Engineer: The target is the IIA component of a fructose-specific phosphotransferase system from Halobacteroidaceae.

Its sequence is: MKLSNLLTFNLIKVGLEGDNKEKVLEEMVDLFEKDGRISSKEEFYHKILEREAAGTTGMGRGVAIPHGKSEVVKELSFAMGISKKGVDFDSRDNRPVQIFFMIADFAGQSSGYLNLLSQISTLIRKEEFRKEILKVENKDEVIDIIKKYEQ

The starting minibinder is: MREKIRRMRELIRAAAEARTPGEVRRAVLAFIEVLRALADEHPGHREWFELAEELLLDFLGDGNPGNRGFNVSLSIKVMEDALMEAEEIAQ

Where do they meet?

Analyst: The site centres on the target helix carrying Leu114, Ser118 and Arg125, and a neighbouring loop containing Met59. All structures and outcomes here are computed, not measured, with each effect coming from a comparison of predicted interfaces. Every design is built on and judged against the baseline, the best so far.

Engineer: What if binder aspartate 81 goes to asparagine and glutamate 88 to isoleucine? Asp81 pairs with target Arg51 and hydrogen-bonds to Tyr113, while Glu88 pairs with target Lys69.

Analyst: That is a large predicted loss. The binder docks differently, with both new residues against target Arg125. Removing two salt bridges probably unsettles the original placement, though neither swap is isolated.

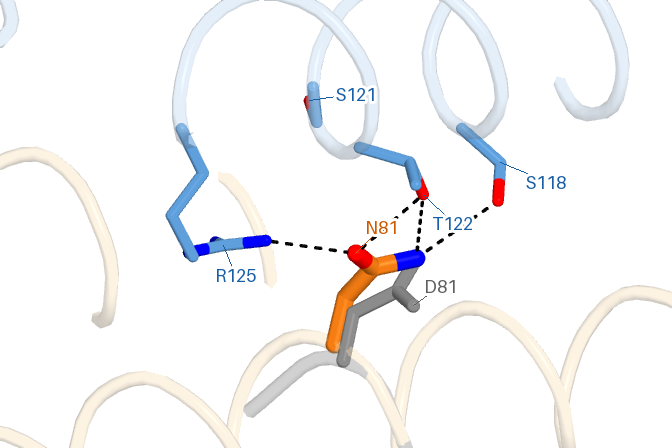
Aspartate 81 to asparagine is overlaid on the new pose, with the old side chain gray, the new orange, and target Ser118, Ser121, Thr122 and Arg125 blue. Here and below, any dashes link polar atoms that lie close in one sampled model; some don't hold up in repeat predictions, and the text doesn't count them.

Engineer: And asparagine 67 to histidine with leucine 74 to isoleucine? Both originals touch target Arg125, and the leucine also meets target Met59 and Ser121.

Analyst: The design ranks far lower. In its altered pose, His67 has no steady partner and Ile74 lies against target Leu114 and Asn115. Either swap might disturb the packing around Arg125.

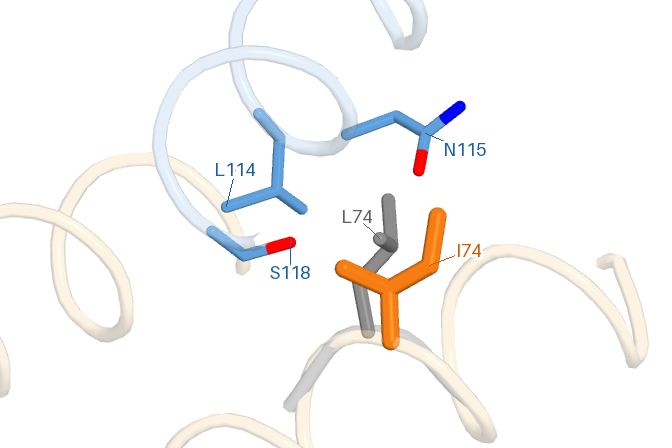
Leucine 74 to isoleucine is overlaid on the new pose beside target Leu114, Asn115 and Ser118.

Engineer: Binder Asn71 hydrogen-bonds to target Arg125, and Ile76 rests on target Arg92. What about asparagine 71 to aspartate with isoleucine 76 to leucine?

Analyst: It is expected to be a much weaker binder. The pose changes and neither new residue keeps a contact. Aspartate could in principle pair with arginine, but no such bridge appears.

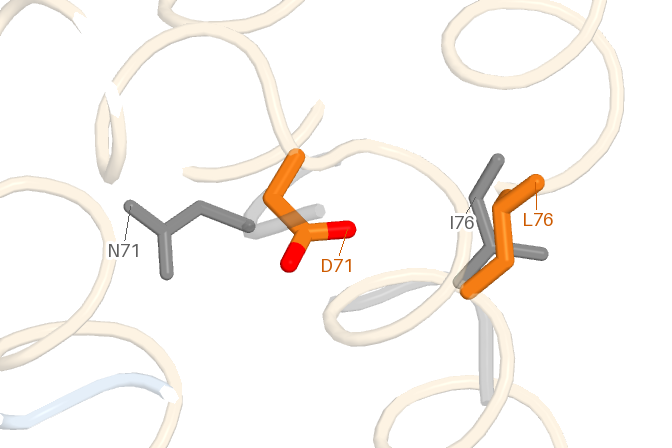
Asparagine 71 to aspartate and isoleucine 76 to leucine are overlaid on the new pose.

Engineer: How does asparagine 67 to tryptophan fare alone, at that contact with target Arg125?

Analyst: It is predicted to be strongly deleterious. The binder shifts, leaving Trp67 without a stable contact. The large ring may not fit where the small amide sits.

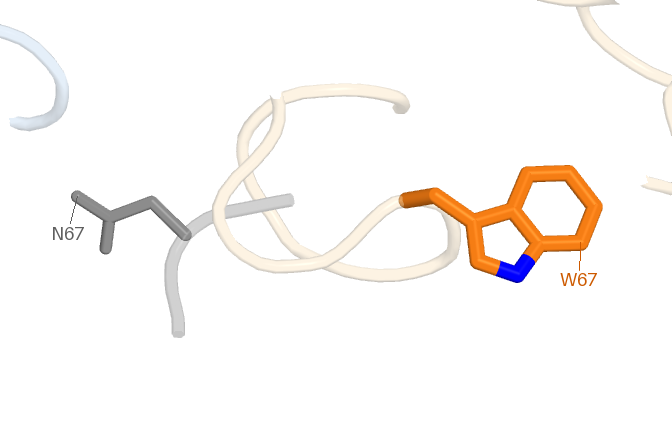
Asparagine 67 to tryptophan is overlaid on the new pose.

Engineer: Binder Ala52 only grazes target Leu114. What does alanine 52 to phenylalanine do?

Analyst: It ranks much lower. The ring reaches Leu114, but binder Glu47, Trp48 and Asp81 lose their packing against target Ser111, Leu114 and Tyr113, respectively. The added bulk seems to disrupt the surrounding fit.

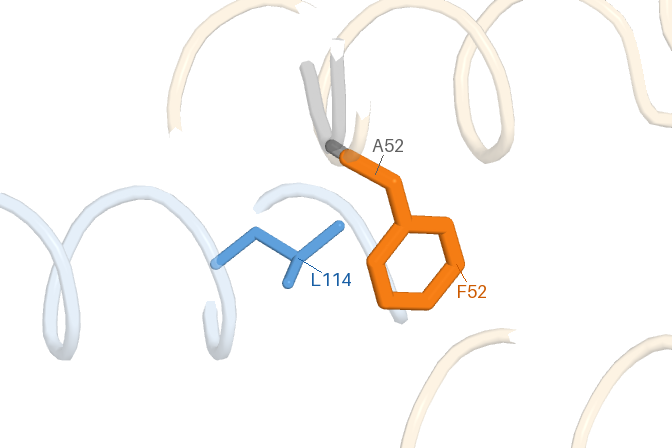
Alanine 52 to phenylalanine is shown with target Leu114.

Engineer: Take phenylalanine 59 to glutamine with leucine 74 to histidine. Both originals lie against target Ser121 and Arg125.

Analyst: The predicted loss is large, and the binder cannot be placed reliably. Polar replacements plausibly spoil a hydrophobic patch covering the arginine's hydrocarbon stem.

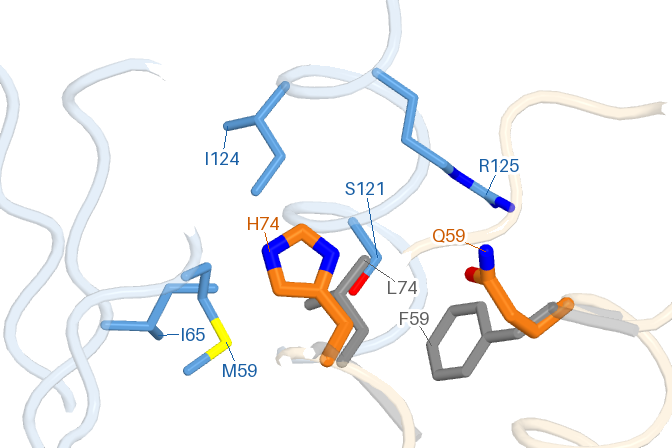
Leucine 74 to histidine and phenylalanine 59 to glutamine are laid onto the baseline pose near target Met59, Ser121 and Arg125.

Engineer: What about aspartate 58 to leucine with leucine 74 to alanine? Both originals contact target Arg125, the aspartate through a salt bridge.

Analyst: This ranks far lower, with no dependable docking arrangement. Losing a charge partner, losing nonpolar bulk, or both could be responsible.

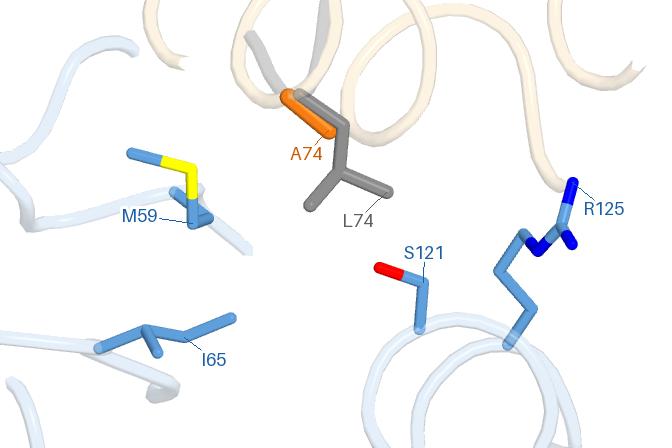
Leucine 74 to alanine is laid onto the baseline pose near target Met59, Ile65, Ser121 and Arg125.

Engineer: And asparagine 71 to glycine with glutamate 80 to aspartate? The asparagine bonds to target Arg125, and the glutamate bridges target Arg51 and Arg92.

Analyst: A much weaker binder is expected, and its position is uncertain. Glycine may loosen the helix and cannot supply that side-chain bond, while aspartate may lack the reach.

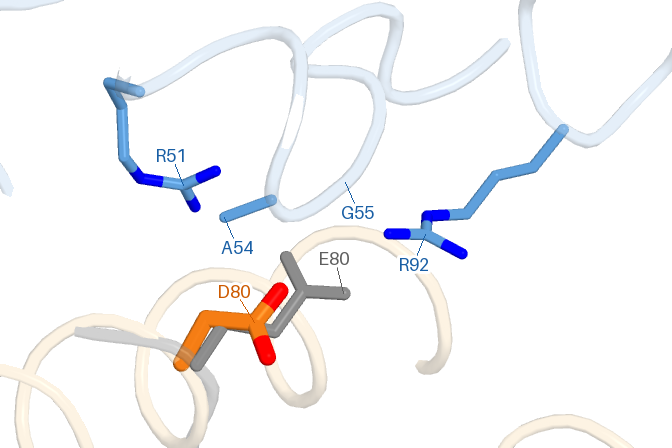
Glutamate 80 to aspartate is laid onto the baseline pose near target Arg51 and Arg92.

Engineer: Consider leucine 55 to phenylalanine with phenylalanine 70 to methionine. Leu55 touches target Leu114 and Ser118, while Phe70 spans the target's Met59 loop, Ile124 and Arg125.

Analyst: That is a predicted gain, and both swaps enter the baseline. Phe55 covers target Leu117, Ser118 and Ser121, and Met70 keeps target Arg61, Ile124 and Arg125. Binder Ala16 gains a backbone hydrogen bond to target Arg92, while binder Ser73 loses its bond to Met59. The ring may fill space along the target helix better, but the credit cannot be divided.

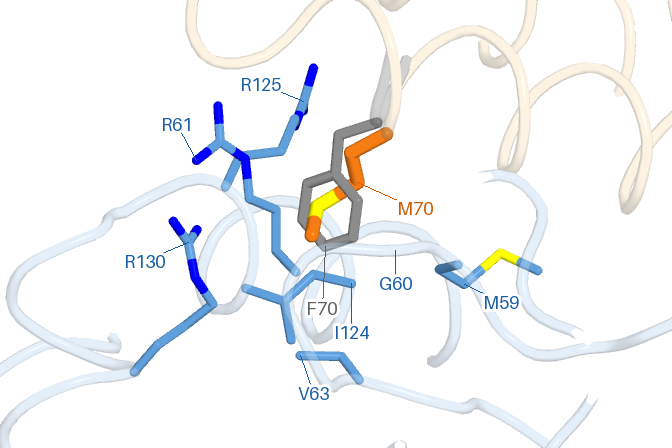
Phenylalanine 70 to methionine is shown with target Met59, Arg61, Ile124 and Arg125.

Engineer: What of alanine 16 to serine, at that backbone bond to target Arg92?

Analyst: It is predicted to be neutral, so alanine stays. The bond persists, presumably because it needs no particular side chain.

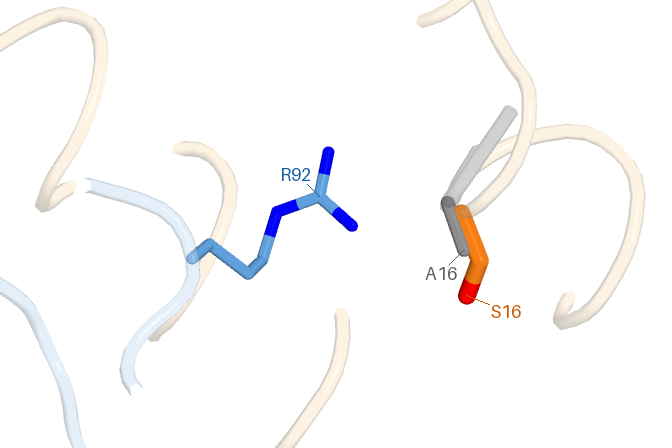
Alanine 16 to serine is shown with target Arg92.

Engineer: Suppose phenylalanine 55 goes back to leucine, and asparagine 67 to threonine. The ring sits around target Ser118, and the amide against target Arg125.

Analyst: The design ranks far lower. In a changed pose, Leu55 meets target Leu114, Leu117 and Ser118, and Thr67 just brushes target Ser111. Since the starting pose accommodates leucine, threonine is the likelier cause of the shift.

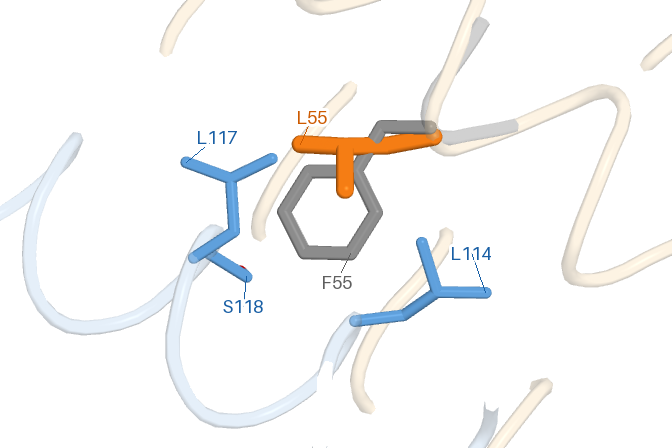
Phenylalanine 55 to leucine is overlaid on the new pose beside target Leu114, Leu117 and Ser118.

Engineer: How about leucine 74 to isoleucine alone, where leucine touches target Met59, Ser121 and Arg125?

Analyst: That brings a large predicted loss. The binder moves, putting Ile74 against target Leu114 and Asn115. The two side chains are the same size, so shape probably matters: isoleucine branches closer to the backbone.

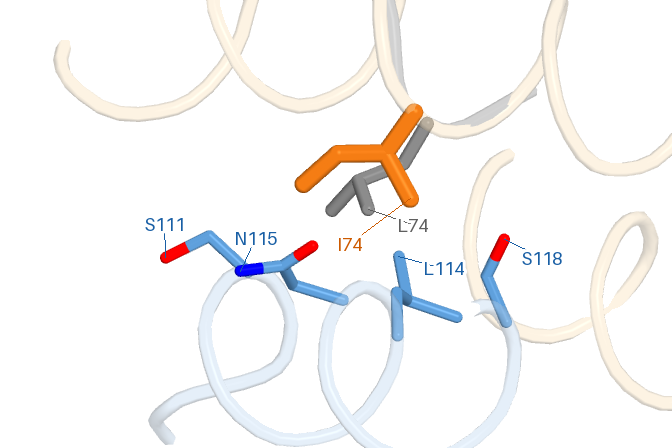
Leucine 74 to isoleucine is overlaid on the new pose beside target Ser111, Leu114, Asn115 and Ser118.

Engineer: Binder His45 hydrogen-bonds to target Gln109, and Val72 skims target Arg92. What about histidine 45 to asparagine with valine 72 to asparagine?

Analyst: Together they are predicted to be strongly deleterious. The binder sits differently, with Asn45 hardly reaching target Arg61 and Asn72 holding no target contact. Losing the Gln109 bond may matter, but contacts say little about the valine's role.

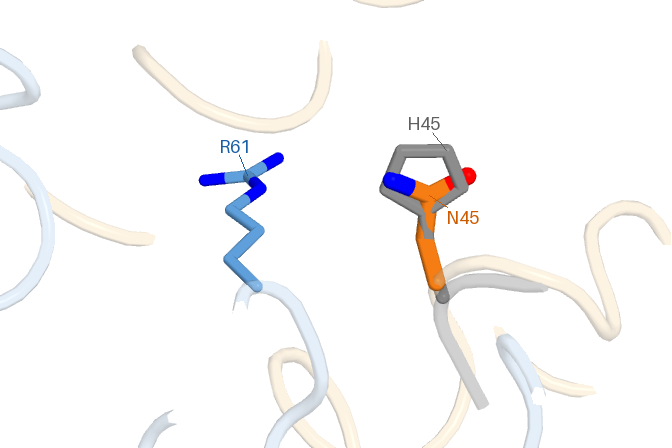
Histidine 45 to asparagine is overlaid on the new pose beside target Arg61.

Engineer: And asparagine 67 to tryptophan on this baseline, where asparagine still meets target Arg125?

Analyst: It ranks far lower here too. The pose changes and Trp67 finds no lasting partner, again suggesting a poor fit beside the arginine.

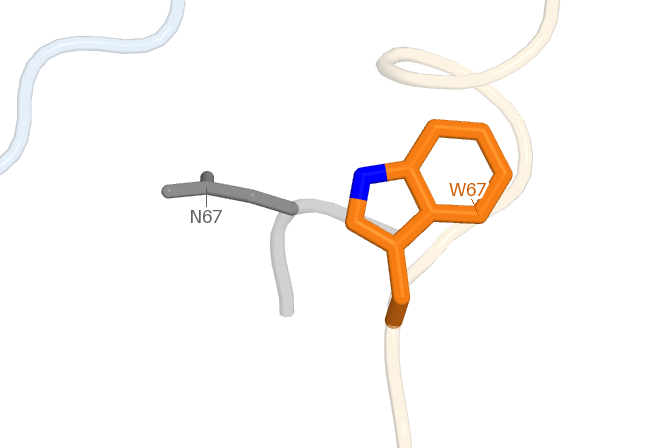
Asparagine 67 to tryptophan is overlaid on this design's new pose.

Engineer: Binder Ser73 rests against target Met59. What does serine 73 to asparagine give?

Analyst: The ranking is essentially unchanged, and serine stays. Asn73 hydrogen-bonds to the Met59 backbone and touches target Arg92. The cost of taking the amide out of water may offset those contacts.

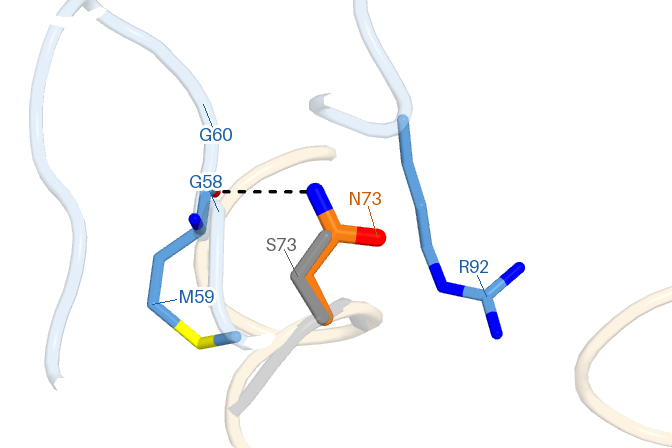
Serine 73 to asparagine is shown with target Gly58, Met59, Gly60 and Arg92.

Engineer: What about leucine 51 to lysine? The leucine lies against target Leu114.

Analyst: It is predicted to be beneficial and joins the baseline. Lys51 keeps that contact, adds target Ser111 and hydrogen-bonds to target Asn115. Its hydrocarbon stem probably stands in for leucine while its tip reaches a polar partner.

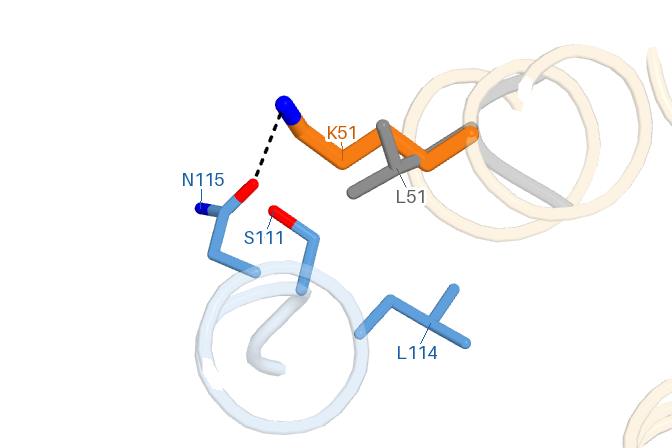
Leucine 51 to lysine is shown with target Ser111, Leu114 and Asn115.

Engineer: Which design is best overall?

Analyst: The one carrying Lys51, Phe55 and Met70. It ranks far higher than the start, and its interface is predicted with confidence.

Its sequence is: MREKIRRMRELIRAAAEARTPGEVRRAVLAFIEVLRALADEHPGHREWFEKAEEFLLDFLGDGNPGNRGMNVSLSIKVMEDALMEAEEIAQ

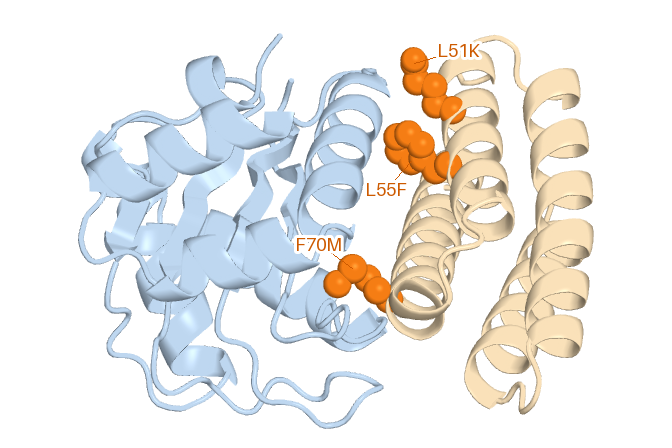
The final complex shows the target in pale blue, the binder in pale orange, and side chains differing from the start as orange spheres.

Engineer: So what does this target want from a binder?

Analyst: The predictions favor surrounding target Arg125 with the binder's acidic Asp58 and Asp62, hydrophobic Phe59 and Leu74, and small amides Asn67 and Asn71. They also favor a long, polar-tipped side chain at binder position 51, and aromatic Phe55 together with flexible Met70. Elsewhere, binder Lys77 hydrogen-bonds to target Ile65, His67 and Tyr113, though no swap tests it. Binder Glu80 and Asp81 pair with target Arg51, and binder Glu85 and Glu88 with target Lys69.

The clearest things to avoid in the binder are phenylalanine at 52, tryptophan at 67 and even the conservative isoleucine at 74. Removing or shortening the interface acids also looks unfavorable, although that evidence comes only from paired swaps.